The site on growth inhibitor PemK from Verrucomicrobiota posed a problem of mixed chemistry. In a single loop, proline and phenylalanine rings sat among lysines and backbone groups able to form hydrogen bonds, with an arginine-bearing strand and a glutamate-bearing helix nearby. A binder had to cover the nonpolar surface while accommodating the polar groups around it.

Target sequence: MRGFQRGEVWSVDFGLAAKVRPALILTGEPADNELDLVTVILHTTAVRGNSWELNVPKPFLKHGAFHLQQVQSVSAAKLERRLGSLTDAEMQHVLDRLAERLRFR

Starting design, a 91-residue minibinder: SSYLNEKDLKIFLEDFKEMVEEVIEEVKNDPDKFEILEEMLDNLASFMKYGKKSFKKQNPGLSEETLDAFFKDLGGIQQELIDFGDEVLAQ

Structure prediction before any mutation:
């Protein structure tokens, strides 16, 4: 299996009750001595209008938002299919807003 | 404030073109995967409907001319995908 990269958007299968959802990859391939986990931000079409719903329009995503309140660690094995990627500018925008939420700035 | 410029839109188009080519090849090799192409078309239709307004709001430095050219190019890629899907269904 090819590795995944930071800035790519993948479909992720959360299993039983959860749907397959697009997610933005924040971290790279785990090293051999690390847990087989990847940190992602989920995409939602259920937009409620709060400031942590970050609209990043892409032709491979339905109208919606990356939800900065939905940052998760998931097993790398749950990544199903690469849907596309963000440009460096789009990714920097996401990271700037995430840094605000995490109080790094 | 703007976070995308004309160069970023060019990269955006090239990245999407590559993804479309990958989907076309995947469905050519396995027509049972036609659902992937349908999902791409649904998503692209949503983007064509809402994306121009979102881009203008988020990137006020981009001219109307630049956005029109971008969406015209995207429409060409969309038509290629539609034409391929029609070819597959005709078989």

All structures and outcomes below were computed predictions, and no binding was measured. The binder met the target mainly through its first two helices and its N-terminal loop. Each variant was compared with the parent, meaning the best design at that point.

## Variant 1: Y3F/F47W

Binder Tyr3, in the N-terminal loop, rested against target Glu90 and His93, while Phe47 in helix 2 covered target Pro57, Lys58 and Pro59. The double mutant ranked far worse. Trp47 kept the same partners, but Phe3 lost Glu90, and binder Gln58 lost a hydrogen bond to target Asn55. Either the larger indole or the missing hydroxyl could have been responsible.

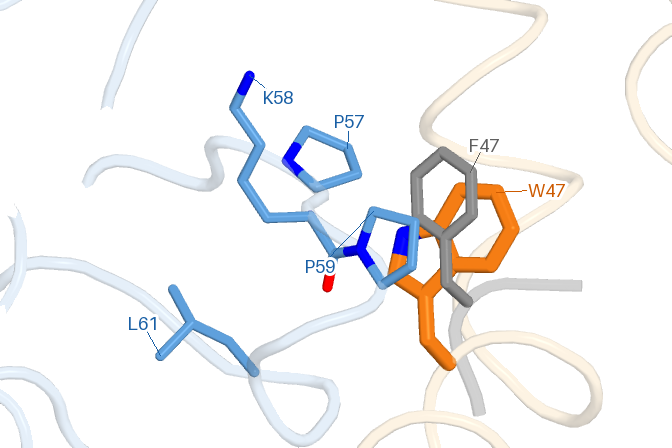
F47W beside target Pro57, Lys58, Pro59 and Leu61, with the old side chain gray, the new one orange and target residues blue. Only one of the repeated predictions is pictured each time, with dashes for its possible hydrogen bonds; some don't hold up in repeat predictions, and the text doesn't count them.

## Variant 2: N43F

Asn43, in binder helix 2, hydrogen-bonded to the backbone of target Phe60 and lay against Phe60 and Leu61. Predicted binding was greatly reduced with phenylalanine. The variant could not be placed reliably on the target, so its contacts were unknown, although a phenyl group cannot replace an amide's hydrogen bond.

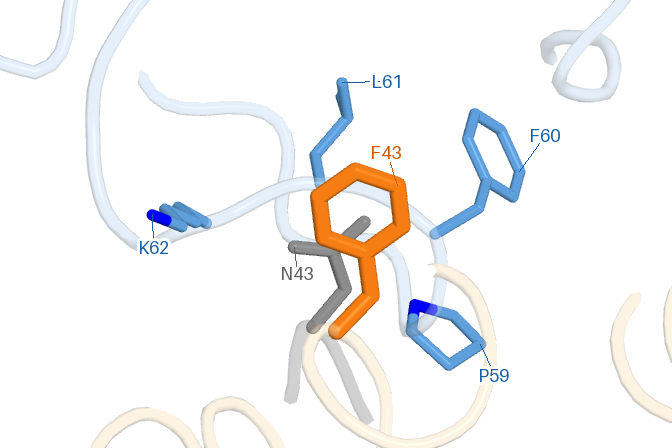
N43F with target Pro59, Phe60, Leu61 and Lys62.

## Variant 3: I36W

Ile36, in binder helix 2, touched Arg81 on the target strand. The tryptophan variant was predicted to bind much more tightly and became the parent. Trp36 still contacted only Arg81, but a broad indole probably suited the flat, charged guanidinium group better, perhaps through a cation–π interaction. The gain came despite lost hydrogen bonds from binder Ser46 and Ser54.

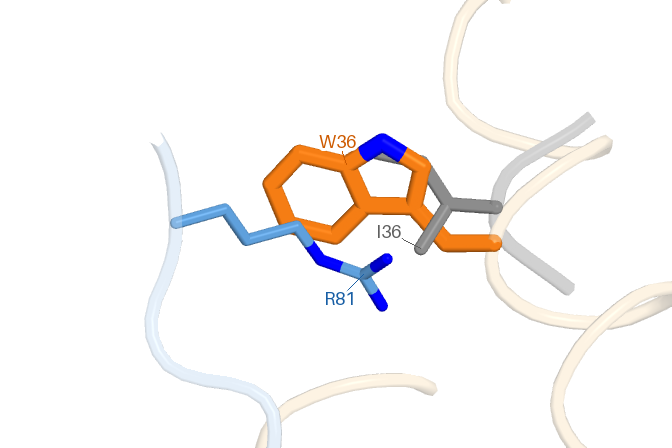
I36W next to target Arg81.

## Variant 4: F16I

Binder Phe16, in helix 1, leaned on target Pro59. Isoleucine made a far poorer predicted binder. Ile16 retained Pro59 and also reached target Phe60, so the contacts did not explain the drop. A flat aromatic face may have matched the proline ring better than a branched chain did.

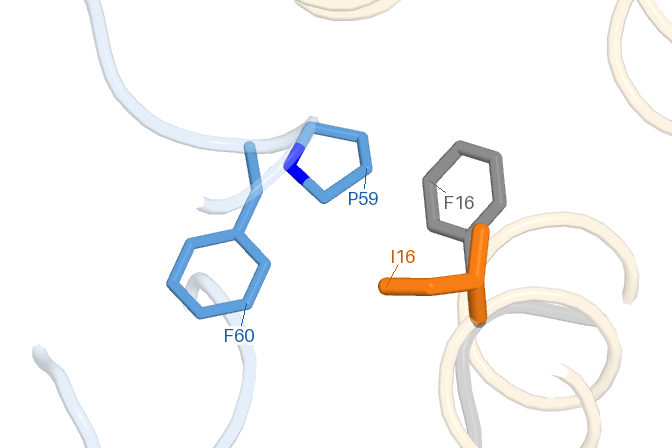
F16I with target Pro59 and Phe60.

## Variant 5: F55H

Phe55, in binder helix 2, sat against target Pro57. With histidine there, the design ranked worse. His55 still met Pro57, which suggested that a more polar ring was a less favorable cover for this nonpolar spot.

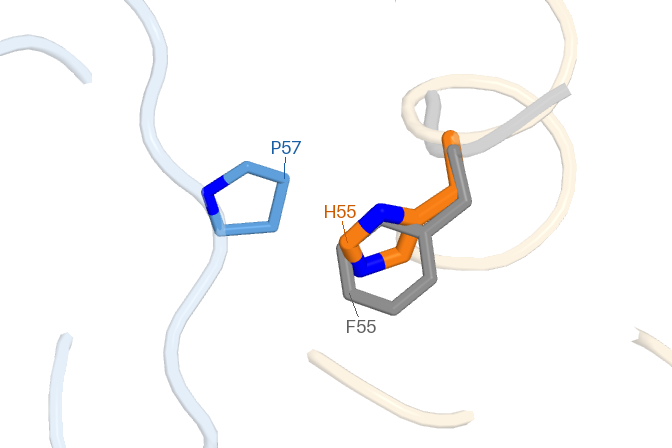
F55H beside target Pro57.

## Variant 6: F12Y

From helix 1, binder Phe12 bridged Lys58 and Pro59 in the target loop and Glu90 in the target helix. Adding a hydroxyl sharply reduced predicted binding. Tyr12 kept the loop contacts, but both it and binder Tyr3 lost Glu90. The hydroxyl may have been costly to bury between the loop and the helix.

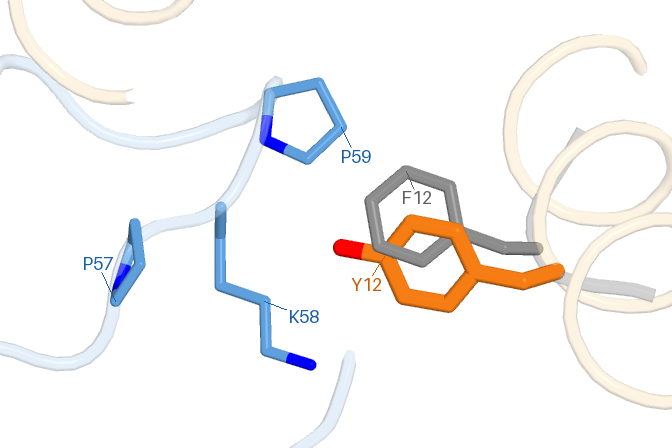
F12Y near target Pro57, Lys58 and Pro59, with the old binder laid onto the new pose.

## Variant 7: Y3R/F12M

Binder Tyr3 and Phe12 shared target Glu90, with the former also touching His93 and the latter Lys58 and Pro59. Predicted binding was essentially unchanged, and the parent was kept. Arg3 only grazed target Ala89, while Met12 lay against target Lys58 and Thr87. New packing by binder Leu4 and Phe16 may have offset the losses, which included the salt bridge from binder Glu22 to target Arg82. Losing Glu90 at these two positions thus seemed insufficient to explain F12Y.

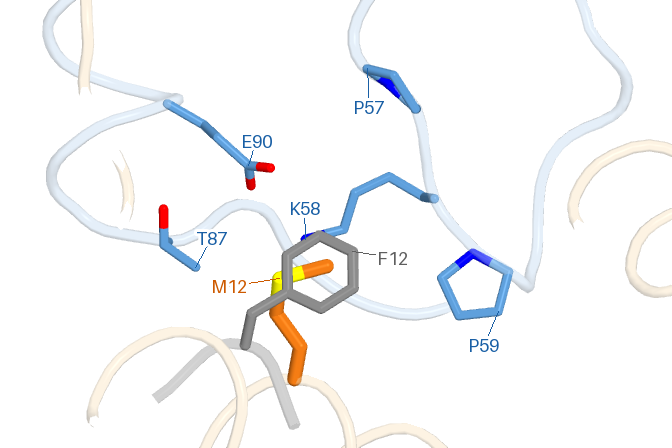
F12M among target Pro57, Lys58, Pro59, Thr87 and Glu90.

## Variant 8: D8I/Q58L

Binder Asp8, in helix 1, brushed target Thr87 and Ala89, and binder Gln58, in helix 2, hydrogen-bonded to the backbone and side chain of target Asn55. This pair was expected to hurt considerably. Ile8 stayed marginal, whereas Leu58 traded the hydrogen bonds for contact with target Pro57. That trade was the likelier cause, though neither mutation was tried alone.

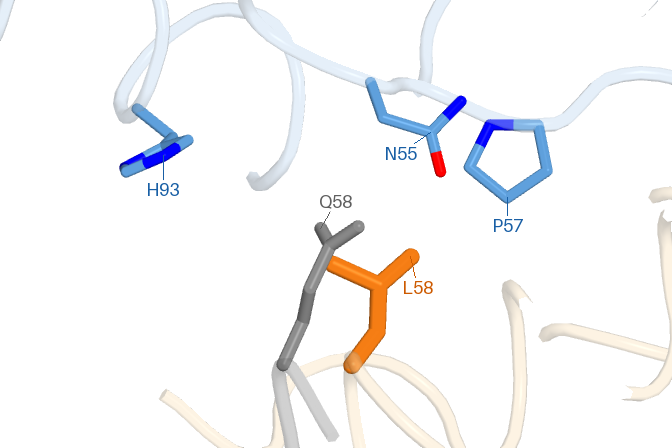
Q58L with target Asn55, Pro57 and His93.

## Variant 9: Y3L/I11K

In the parent, Tyr3 contacted target Glu90 and His93, and Ile11 in helix 1 contacted target Thr87. The variant ranked about level and was not carried forward. Leu3 preserved both partners, while Lys11 found no lasting one. Neither a ring at position 3 nor the Ile11 contact appeared essential.

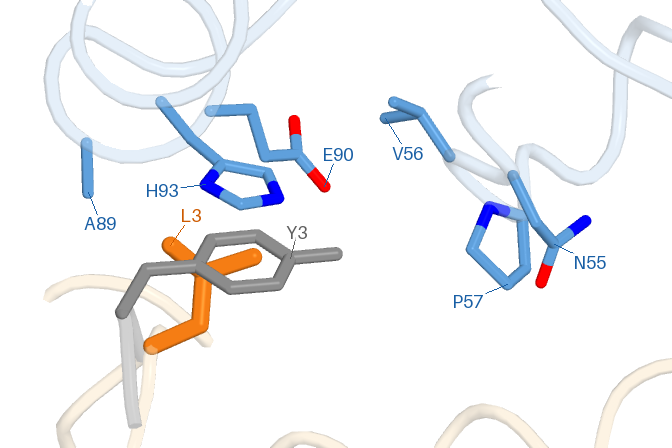
Y3L near target residues including Ala89, Glu90 and His93.

## Variant 10: N43Y/F47Y

Binder Asn43 bonded to the target Phe60 backbone and touched Phe60 through Lys62, while binder Phe47 covered Pro57 through Pro59. The two tyrosines gave a design predicted to bind more weakly. Both rings kept those packing partners, but the backbone hydrogen bond disappeared. Its loss was a plausible cause, and the hydroxyl at position 47 could also have contributed.

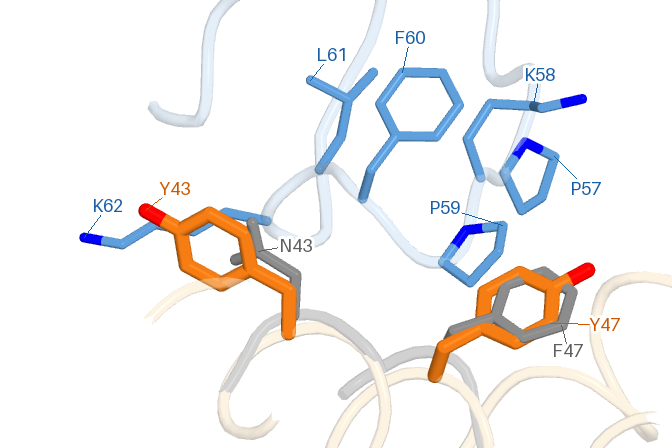
N43Y/F47Y along the target loop from Pro57 to Lys62.

## Variant 11: N43L

Leucine replaced binder Asn43, the similarly sized partner of the target Phe60 backbone. Predicted binding was reduced. Leu43 touched target Phe60 and Lys62 without that hydrogen bond, and the backbone bond between binder Leu44 and target Pro59 also vanished. The amide probably helped hold helix 2 in register with the loop.

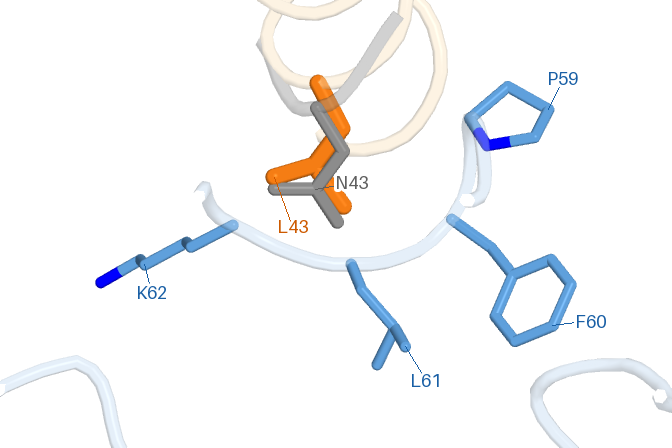
N43L beside target Pro59, Phe60, Leu61 and Lys62.

## Variant 12: I11V/F47D

Binder Ile11 met target Thr87, and binder Phe47 spanned target Pro57 through Pro59. The variant ranked far below the parent. No dependable pose emerged. Putting a short, charged side chain against two prolines seemed more damaging than trimming a methyl group at position 11, but the effects were not separated.

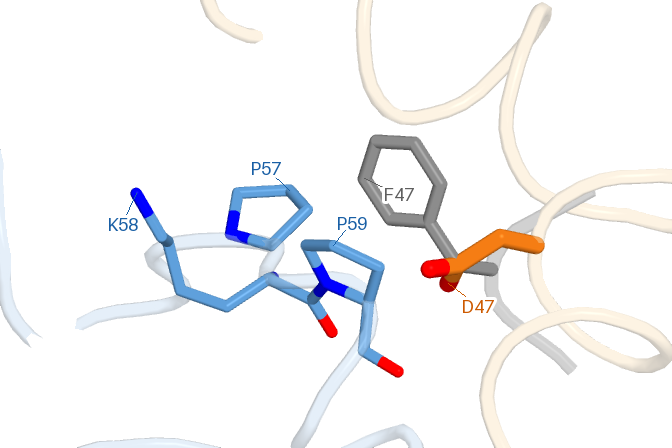
F47D near target Pro57, Lys58 and Pro59, with the variant laid onto the earlier design's pose.

## Variant 13: S54D/F55L

In helix 2 of the parent, Ser54 made only glancing contact with target Asn55, Pro57 and His63, and Phe55 rested on Pro57. Together the mutations improved predicted binding, and this variant became the parent. Asp54 settled against Pro57 and hydrogen-bonded to His63, while Leu55 kept a nonpolar contact with Pro57. The new bond may have supplied the gain, though neither mutation could be credited separately.

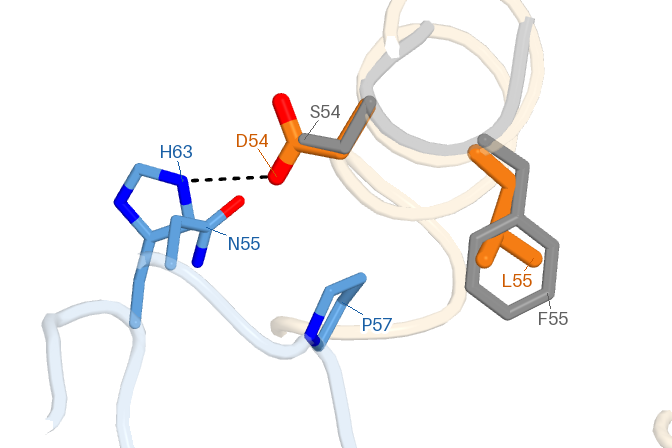
S54D/F55L with target Asn55, Pro57 and His63.

## Variant 14: Y50H

Tyr50, in binder helix 2, lay against target His63. Histidine left predicted binding about the same, so the parent stood. His50 maintained the contact, suggesting that a smaller ring was enough.

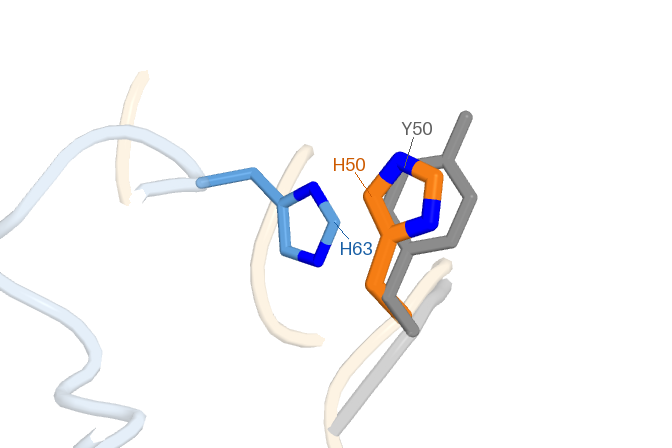
Y50H next to target His63.

## Variant 15: Y3F/F47W

These mutations recurred on the current parent, where Tyr3 still touched target Glu90 and His93, and Phe47 still covered target Pro57 through Pro59. The result was a much poorer predicted binder. This time the pose was too uncertain to read. Since other variants had tolerated changes at position 3, suspicion fell on the bulk of Trp47, without proof.

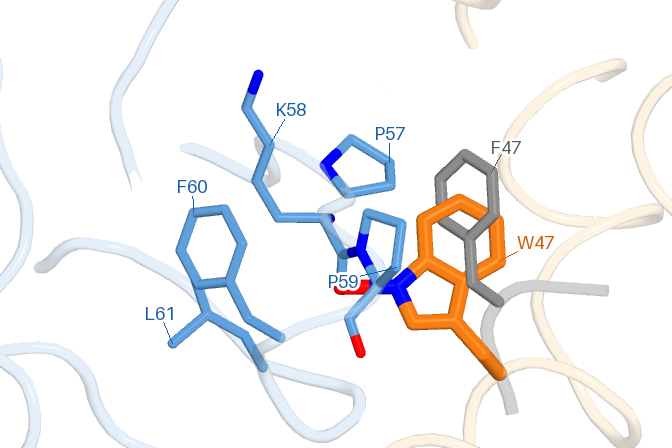
F47W along target Pro57 through Leu61.

## Variant 16: M40W/Y50N

In binder helix 2, Met40 scarcely reached target Pro59, and Tyr50 contacted target His63. The combination ranked worse. Trp40 gained target Phe60, but Asn50 had no stable partner. Losing the ring against His63 may have outweighed the new contact, or the tryptophan itself may have fitted poorly.

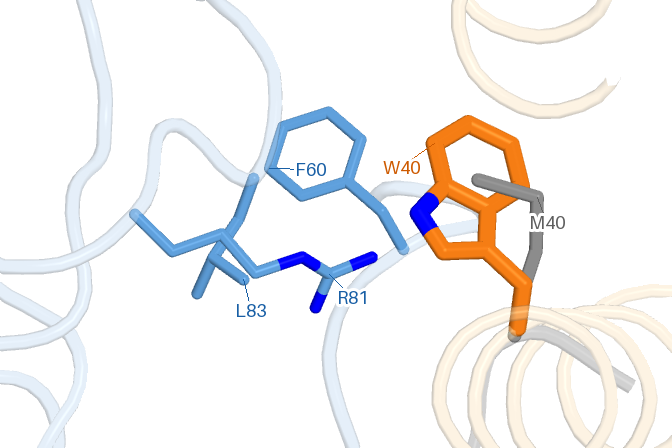
M40W among target Phe60, Arg81 and Leu83.

## Variant 17: N43Q

This mutation added one methylene to binder Asn43, which bonded to the target Phe60 backbone and touched Phe60 through Lys62. The variant was predicted to bind much more weakly. Gln43 kept Phe60 and Leu61 but lost the hydrogen bond, and a new salt bridge from binder Asp42 to target Lys62 did not compensate. The amide's reach apparently mattered, although the contacts left unexplained why the penalty exceeded that of leucine.

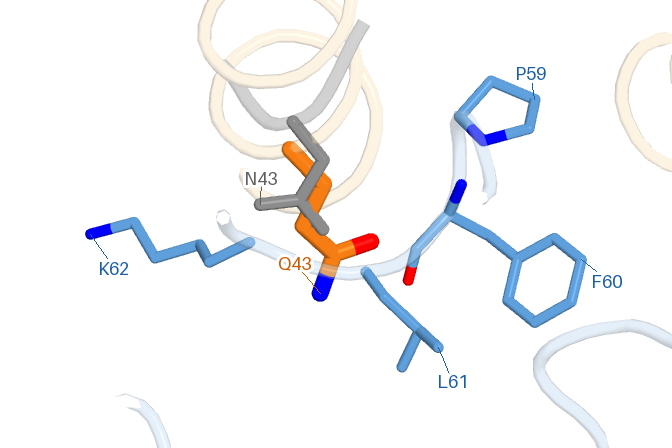
N43Q with target Pro59, Phe60, Leu61 and Lys62.

## The best-ranked design

Variant 13, carrying I36W/S54D/F55L, was the best of the series. It ranked far better than the starting design, and its interface was predicted with confidence.

Final sequence: SSYLNEKDLKIFLEDFKEMVEEVIEEVKNDPDKFEWLEEMLDNLASFMKYGKKDLKKQNPGLSEETLDAFFKDLGGIQQELIDFGDEVLAQ

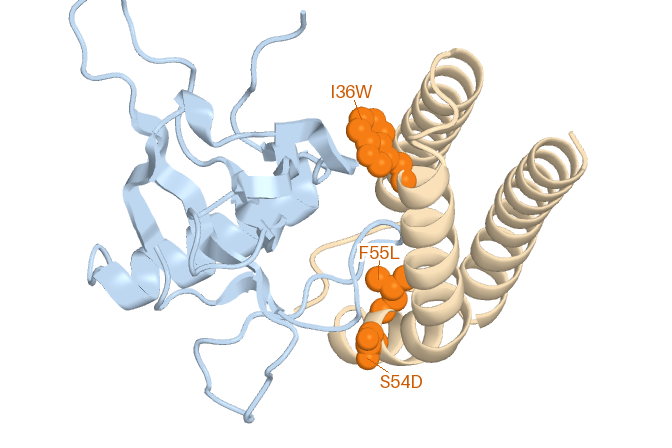
The whole final complex, with the target pale blue, the binder pale orange and side chains that differ from the start as orange spheres.

## What the predictions favored

At the center of the site, the predictions favored nonpolar cover for target Pro57 and Pro59, supplied by phenylalanines at binder positions 12, 16 and 47 and by leucine or phenylalanine at 55. Around this core they favored well-placed hydrogen bonds: binder Asn43 to the target Phe60 backbone and, on evidence from paired mutations, binder Gln58 to target Asn55 and binder Asp54 to target His63. On the target strand, Arg81 was better served by tryptophan than isoleucine at binder position 36, and binder Glu39 and Glu22 formed salt bridges with Arg81 and Arg82, respectively.

Binder positions 3 and 11 appeared more permissive, and position 50 accepted tyrosine or histidine. The predictions argued against replacing Asn43, even with glutamine, against tyrosine at 12 or histidine at 55, and against isoleucine at 16. Every variant that altered Phe47 also ranked worse, although each carried a second mutation.